# Mutating a nanobody against a HicB-like antitoxin

The target was the HicB-like antitoxin of toxin-antitoxin system domain-containing protein from Vibrionaceae.

Target sequence: MIYWTEIEEPYKGFTIYIDENPDAYRGGFEFCISNGTTILEQGLTADLESAFSTAQKWVDDYLIIPQFD

Starting nanobody, numbered sequentially along the chain: EVQLVESGGGLVQPGGSLRLSCAASGRTSLVYAMGWFRQAPGQEREFVALIAIFTGRTDYSDSAKGRFTISRDNAKNTVYLQMNSLKPEDTGVYFCAAAALIRGPTIYWGQGTQVTVSS

Modelled complex:
Amino acid sequence: MIYWTEIEEPYKGFTIYIDENPDAYRGGFEFCISNGTTILEQGLTADLESAFSTAQKWVDDYLIIPQFD
Amino acid sequence: EVQLVESGGGLVQPGGSLRLSCAASGRTSLVYAMGWFRQAPGQEREFVALIAIFTGRTDYSDSAKGRFTISRDNAKNTVYLQMNSLKPEDTGVYFCAAAALIRGPTIYWGQGTQVTVSS
Repeated sequence: MIYWTEIEEPYKGFTIYIDENPDAYRGGFEFCISNGTTILEQGLTADLESAFSTAQKWVDDYLIIPQFD
Repeated sequence: EVQLVESGGGLVQPGGSLRLSCAASGRTSLVYAMGWFRQAPGQEREFVALIAIFTGRTDYSDSAKGRFTISRDNAKNTVYLQMNSLKPEDTGVYFCAAAALIRGPTIYWGQGTQVTVSS
């Protein structure tokens, strides 16, 4: 199962990826949000739970905020 | 860095039920998934069920769907596998597994608990 060897969490039609911060000295966790083809957002948090909650909040806001394209 | 202790296995008749428990200790704040695998003699270890720790999303093997339920006690770092309508083919050693983000994704295993379904 892919969830055992990496964090790929489906959420409301998006995929949330989480990994350790590539800069091991600074620490923390990186999240990325994908629609299947494109990374729409990414960021850093101090702890793993915050990476999940922050990414989910971004998706929730994205789905209710009007798009003007 | 993560220790897992299973309990709840035993002998049960076909059609019966068992509830397995798995308690996690150590660096549990970094555990992002927990679940169950099983292994019958002469067979490969196979996936049974998982629960995503931070989202609560669950997933099941085809053989487990409809009969088994994985759940978690948030306060105790403990997951459970409720097994109903047990069949002889469910017989095997059930292993708790935890995936933690510790220097990359790392899987921790318990020692296993025996489940025997027989008349």

All structures and outcomes here were computational predictions, untested by experiment.

1. With A97D and P105R in CDR3, the binder was expected to bind far less tightly than the starting design. Ala97 had rested against target Trp4 and Pro105 against target Thr5, and the variant could not be placed reliably. A charge beside the tryptophan ring may have been costly, but neither mutation was tried alone.

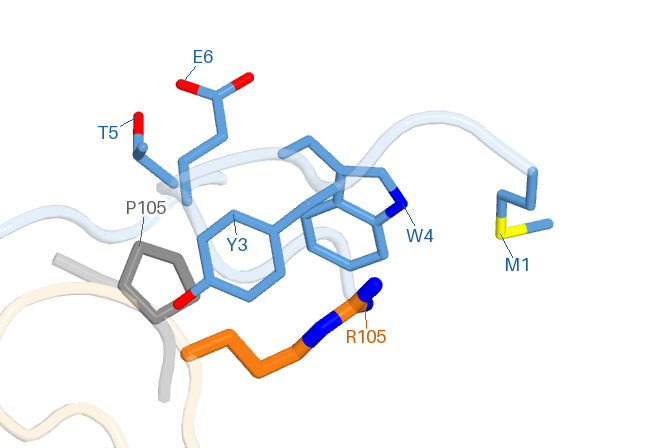
P105R near target Trp4, Thr5 and Glu6, with the old side chain gray, the new one orange and target residues blue. Throughout, dashed lines are the polar contacts of just the one model drawn; the text counts only contacts that most of the models share.

2. Upon F54Y in CDR2, the complex was predicted to form less readily. Phe54 had lain against Leu48, Glu49 and Phe52 on a target helix. No dependable pose emerged, but the added hydroxyl may have suited this largely nonpolar patch poorly.

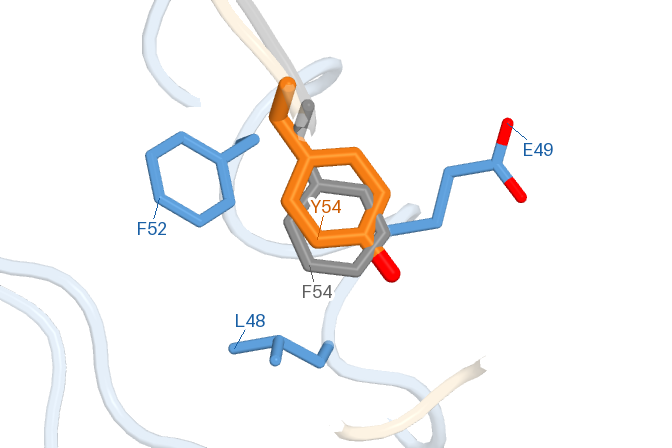
F54Y beside target Leu48, Glu49 and Phe52.

3. The G104S variant, set against the starting design, bound more weakly in the prediction. The backbone of CDR3 Gly104 had hydrogen-bonded to target Glu20. Serine's contacts were uncertain, though it may have disfavored a loop shape that glycine allowed.

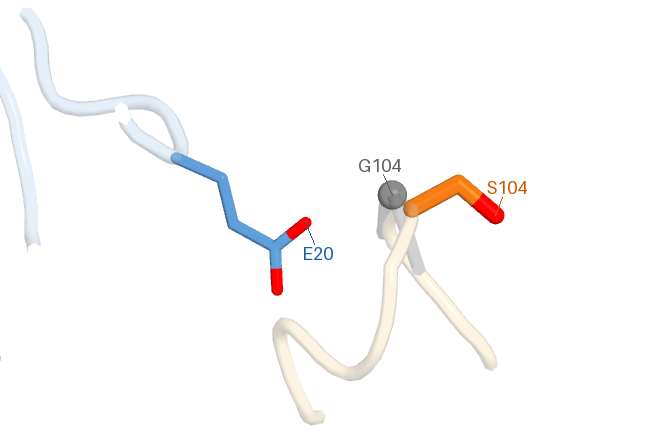
G104S beside target Glu20.

4. A98L and G104S likely made a much poorer binder than the starting design. Ala98 in CDR3 had only grazed target Trp4, and the variant had no clear placement. Since G104S alone cost less, the bulky leucine probably added to the damage.

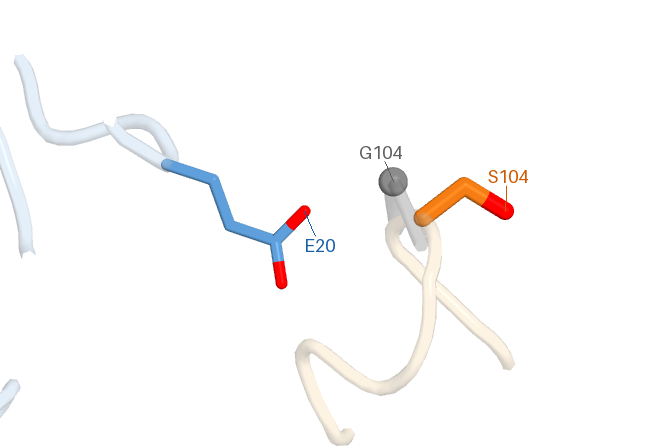
The G104S mutation of this pair, with target Glu20.

5. With S29R and L30G in CDR1, the binder was expected to bind less tightly. Ser29 had brushed target Leu48, while Leu30 had leaned on target Phe29. The new pose was unresolved, but glycine had no side chain to replace that hydrophobic contact.

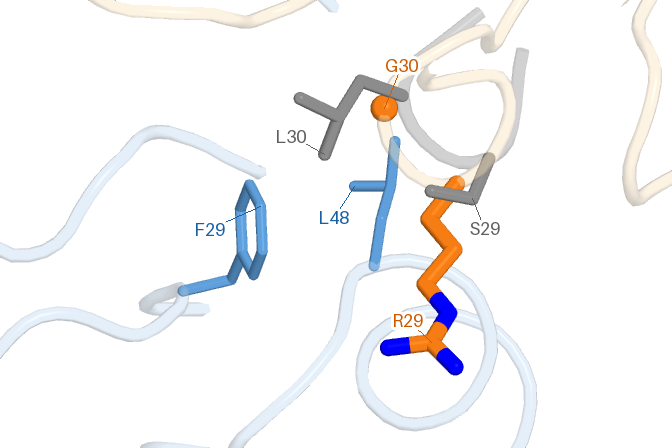
L30G and S29R near target Phe29 and Leu48.

6. Upon Y32F and A98S, the modelled complex formed less readily. Tyr32 in CDR1 had touched target Tyr3 and Ile7 and hydrogen-bonded to the backbone of target Trp4. Losing its hydroxyl, or adding one at binder position 98, could have mattered, though no reliable pose was available to check.

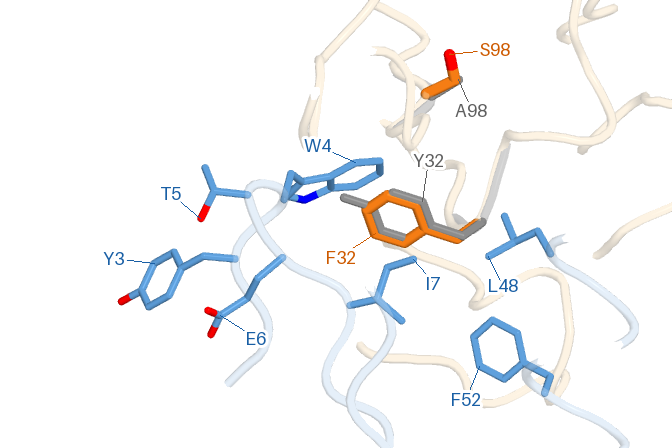
Y32F and A98S near target Tyr3, Trp4 and Ile7.

7. The Y32W and P105N variant was predicted to bind tighter than the starting design, and both mutations were carried forward. Trp32 traded tyrosine's hydrogen bond and contact with target Tyr3 for packing across target Trp4, Glu6, Ile7 and Phe52, while Asn105 stayed against target Thr5. Binder Ala33 also reached Trp4, and framework Phe37 and Phe47 met Tyr3, with Phe47 leaving target Met1. The larger ring plausibly filled the space between the target's loop and helix better.

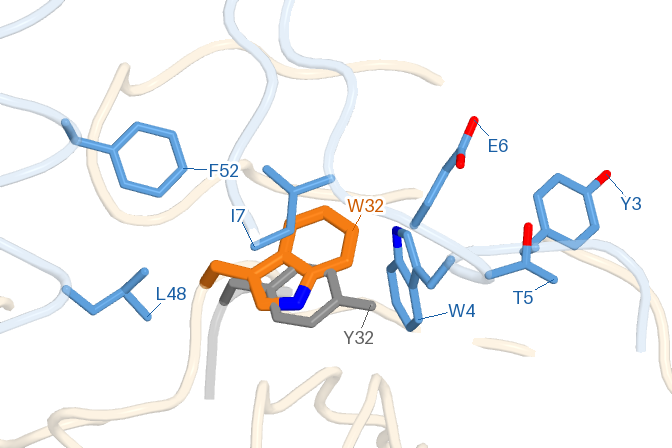
Y32W among target Trp4, Glu6, Ile7 and Phe52.

8. I107V in CDR3 likely gave a better binder than the best design so far, and it was kept. Valine, one carbon smaller, sat against target Trp4 as isoleucine had, while binder Trp109 lost contact with target Met1. These contacts did not explain the gain.

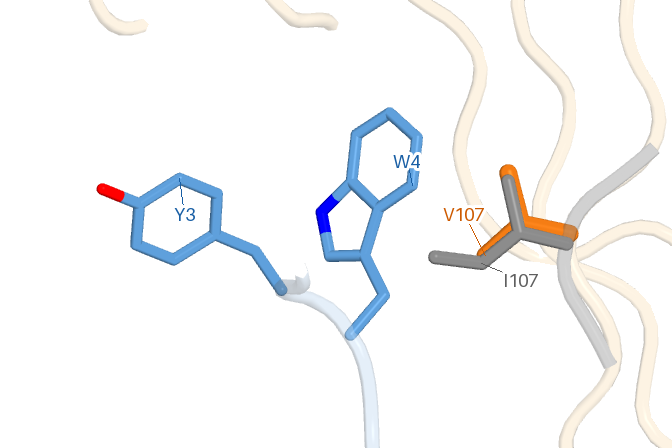
I107V beside target Tyr3 and Trp4.

9. With G35W and F54H, the binder was expected to bind far less tightly. Gly35 in CDR1 had skimmed target Trp4, and Phe54 had covered the helix patch, its backbone hydrogen-bonding to target Gln56. The variant lacked a trustworthy pose. Tryptophan may have crowded the interface, and histidine offered the helix a more polar ring.

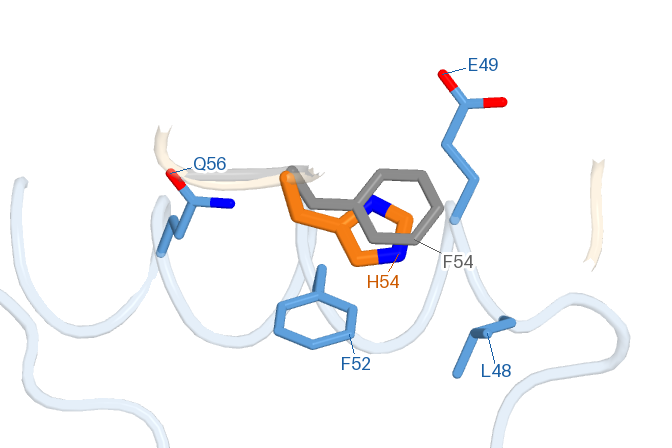
F54H, laid onto the earlier design's pose, near target Leu48, Glu49, Phe52 and Gln56.

10. Upon F54P and R103S, the complex was predicted to form much less readily. Proline removed the aromatic ring facing the target helix and may have distorted CDR2. Arg103 in CDR3 had bonded to target Glu20 through its backbone, which serine could in principle also do, but the new contacts were uncertain.

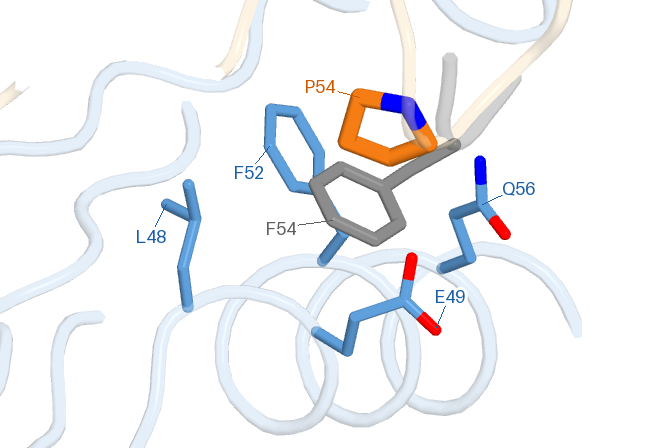
F54P near target Leu48, Glu49, Phe52 and Gln56.

11. Compared with the best design so far, the L30F and G35S variant had far weaker computed binding. Phe30 still met target Phe29, and Ser35 and Asn105 now pressed on target Trp4. However, binder Ala33 lost Trp4 and binder Trp32 lost target Glu6, suggesting that added bulk disturbed the existing fit.

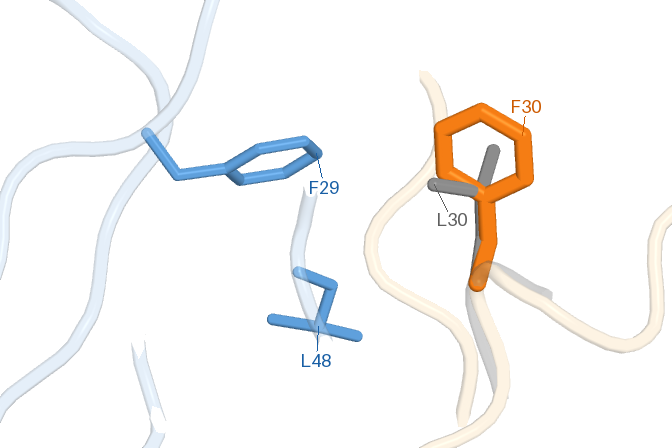
L30F beside target Phe29 and Leu48.

12. A99V and N105I in CDR3 likely made a much poorer binder. Ala99 had nestled against target Trp4 and Asn105 against target Thr5. The variant could not be positioned with confidence; both new side chains branched close to the backbone and may have lacked room.

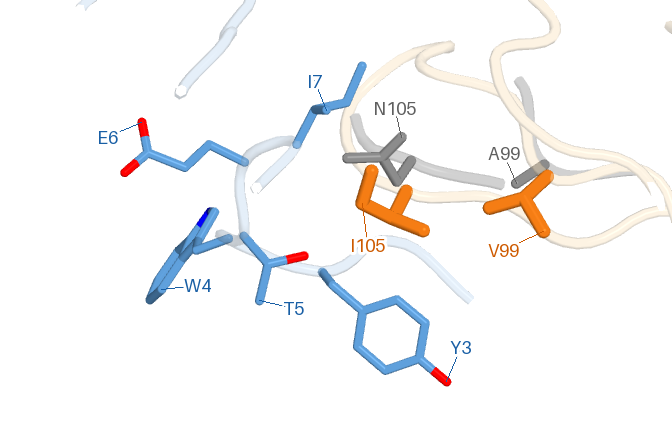
N105I and A99V near target Trp4 and Thr5.

13. With L50M and A52G in CDR2, the binder was expected to bind more tightly, and this became the best design so far. Met50 kept leucine's contact with target Trp4, while Gly52 gave up alanine's faint touch on target Glu9. Binder Thr55 gained packing against target Phe52, and binder Leu101 against target Leu48. Added flexibility from either mutation may have let the loops settle closer.

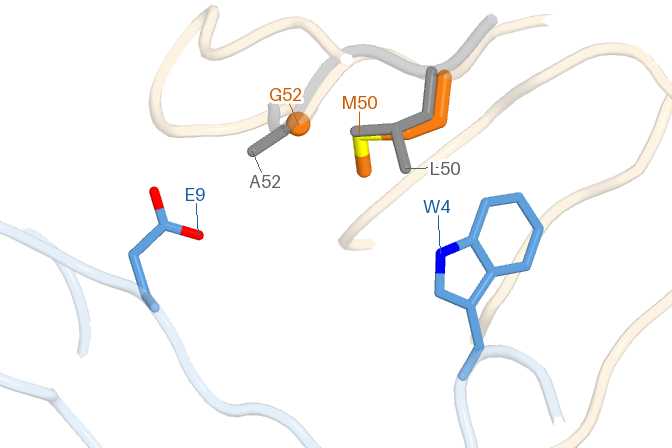
L50M and A52G near target Trp4 and Glu9.

14. Upon A33S and F54L, the modelled complex formed far less readily. Ser33 in CDR1 stayed against target Trp4 and added a hydrogen bond to it, and Leu54 kept phenylalanine's three helix partners, but binder Leu101 lost target Leu48. The contacts hardly explained so large a drop, though burying a hydroxyl or losing the flat ring might have contributed.

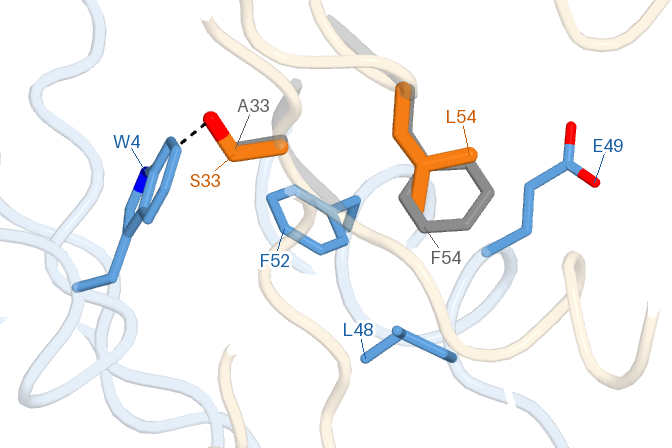
F54L and A33S near target Trp4, Leu48, Glu49 and Phe52.

15. The W32Y variant was predicted to bind more weakly than the best design so far. Tyrosine hydrogen-bonded to the backbone of target Tyr3 and retained target Ile7, Leu48 and Phe52, but lost Trp4 and Glu6. Binder Thr55 also lost its hydrogen bond to target Glu9. This reversal isolated position 32 and suggested that tryptophan's broader packing was worth more than tyrosine's bond.

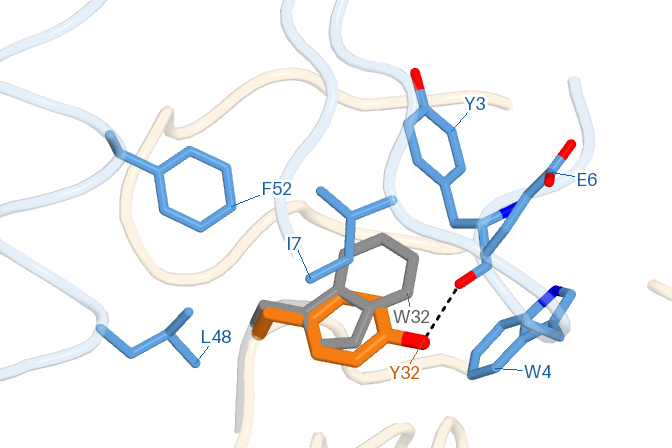
W32Y among target Tyr3, Trp4, Glu6, Ile7, Leu48 and Phe52.

16. F54W and L101V likely gave a far poorer binder. Leu101 in CDR3 had spanned target Asp19, Glu20, Phe29 and Leu48. No convincing pose was found, but valine may have been too short for that reach, or tryptophan too large for the helix patch.

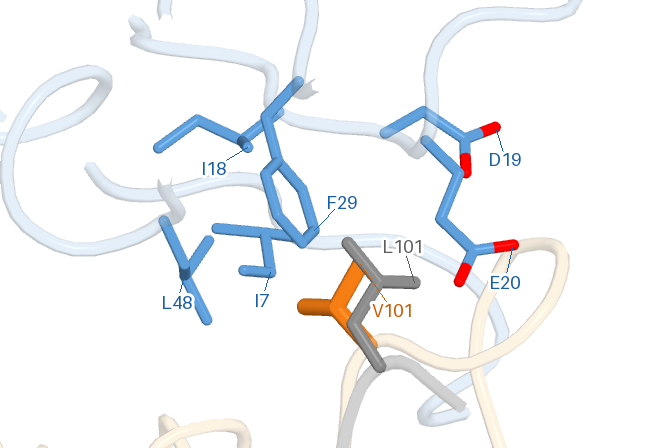
L101V near target Asp19, Glu20, Phe29 and Leu48.

17. With A99Y and L101S, the binder was expected to bind much less tightly. Tyrosine put a large ring where alanine had fitted against target Trp4, and serine removed most of Leu101's nonpolar surface. Either could have been responsible, and the variant's placement remained doubtful.

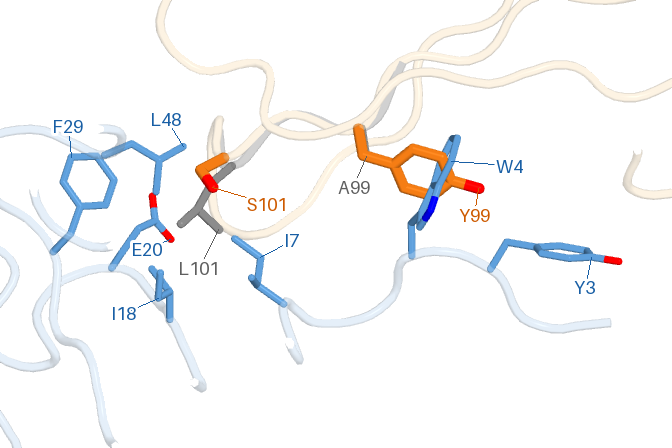
L101S and A99Y, laid onto the earlier design's pose, near target Trp4, Glu20, Phe29 and Leu48.

18. Upon M50L and I102G, the complex was predicted to form far less readily. Leu50 kept target Trp4 and added Ile2, while CDR3 position 102 still only grazed target Glu20. Binder Phe47, Leu101 and Asn105 gained interactions with target Ile2, Ile7 and Thr5, respectively, but binder Ala33 lost Trp4, and Phe37 and Phe47 lost target Tyr3. The new contacts apparently did not compensate, and glycine may also have loosened CDR3.

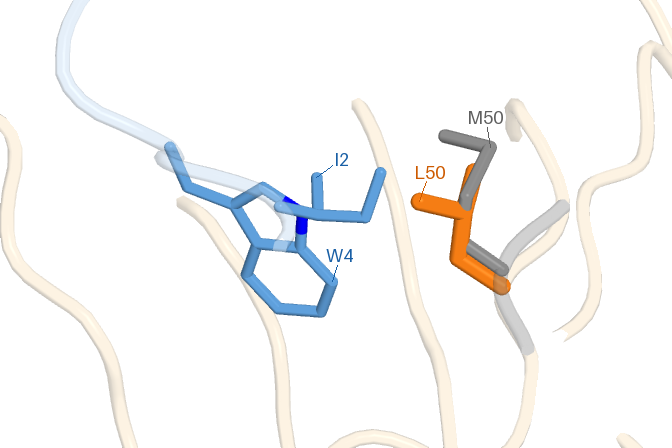
M50L beside target Ile2 and Trp4.

The best design overall was variant 13, carrying Y32W, L50M, A52G, P105N and I107V. It was predicted to bind far better than the starting design, with moderate confidence in its modelled interface.

Final sequence: EVQLVESGGGLVQPGGSLRLSCAASGRTSLVWAMGWFRQAPGQEREFVAMIGIFTGRTDYSDSAKGRFTISRDNAKNTVYLQMNSLKPEDTGVYFCAAAALIRGNTVYWGQGTQVTVSS

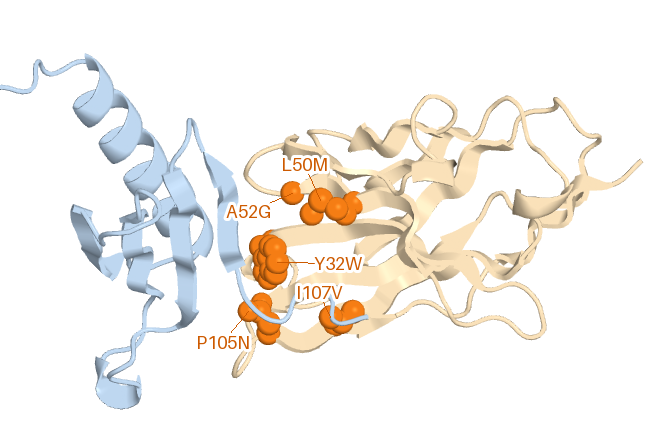
The whole final complex, with the target pale blue, the binder pale orange and side chains that differ from the start as orange spheres.

The predictions favored a snug, nonpolar enclosure for target Trp4, built from binder Trp32, Phe37, Met50 and Val107 and small alanines at 33, 97 and 99, with Phe37 and Phe47 against target Tyr3. Tryptophan at 32 and valine at 107 had the clearest support, each from a single mutation. The favored design also kept Phe54 on the target helix and leucines at 30 and 101 against target Phe29. Its polar contacts were a Thr55 hydrogen bond and an Arg57 salt bridge to target Glu9, both unprobed by mutation, and backbone bonds from Arg103 and Gly104 to target Glu20.

The predictions disfavored tyrosine at binder position 54 and serine at 104. On the weaker evidence of paired mutations, they also argued against other replacements of Phe54, shortening Leu101, and adding bulk or polarity to the small residues around target Trp4.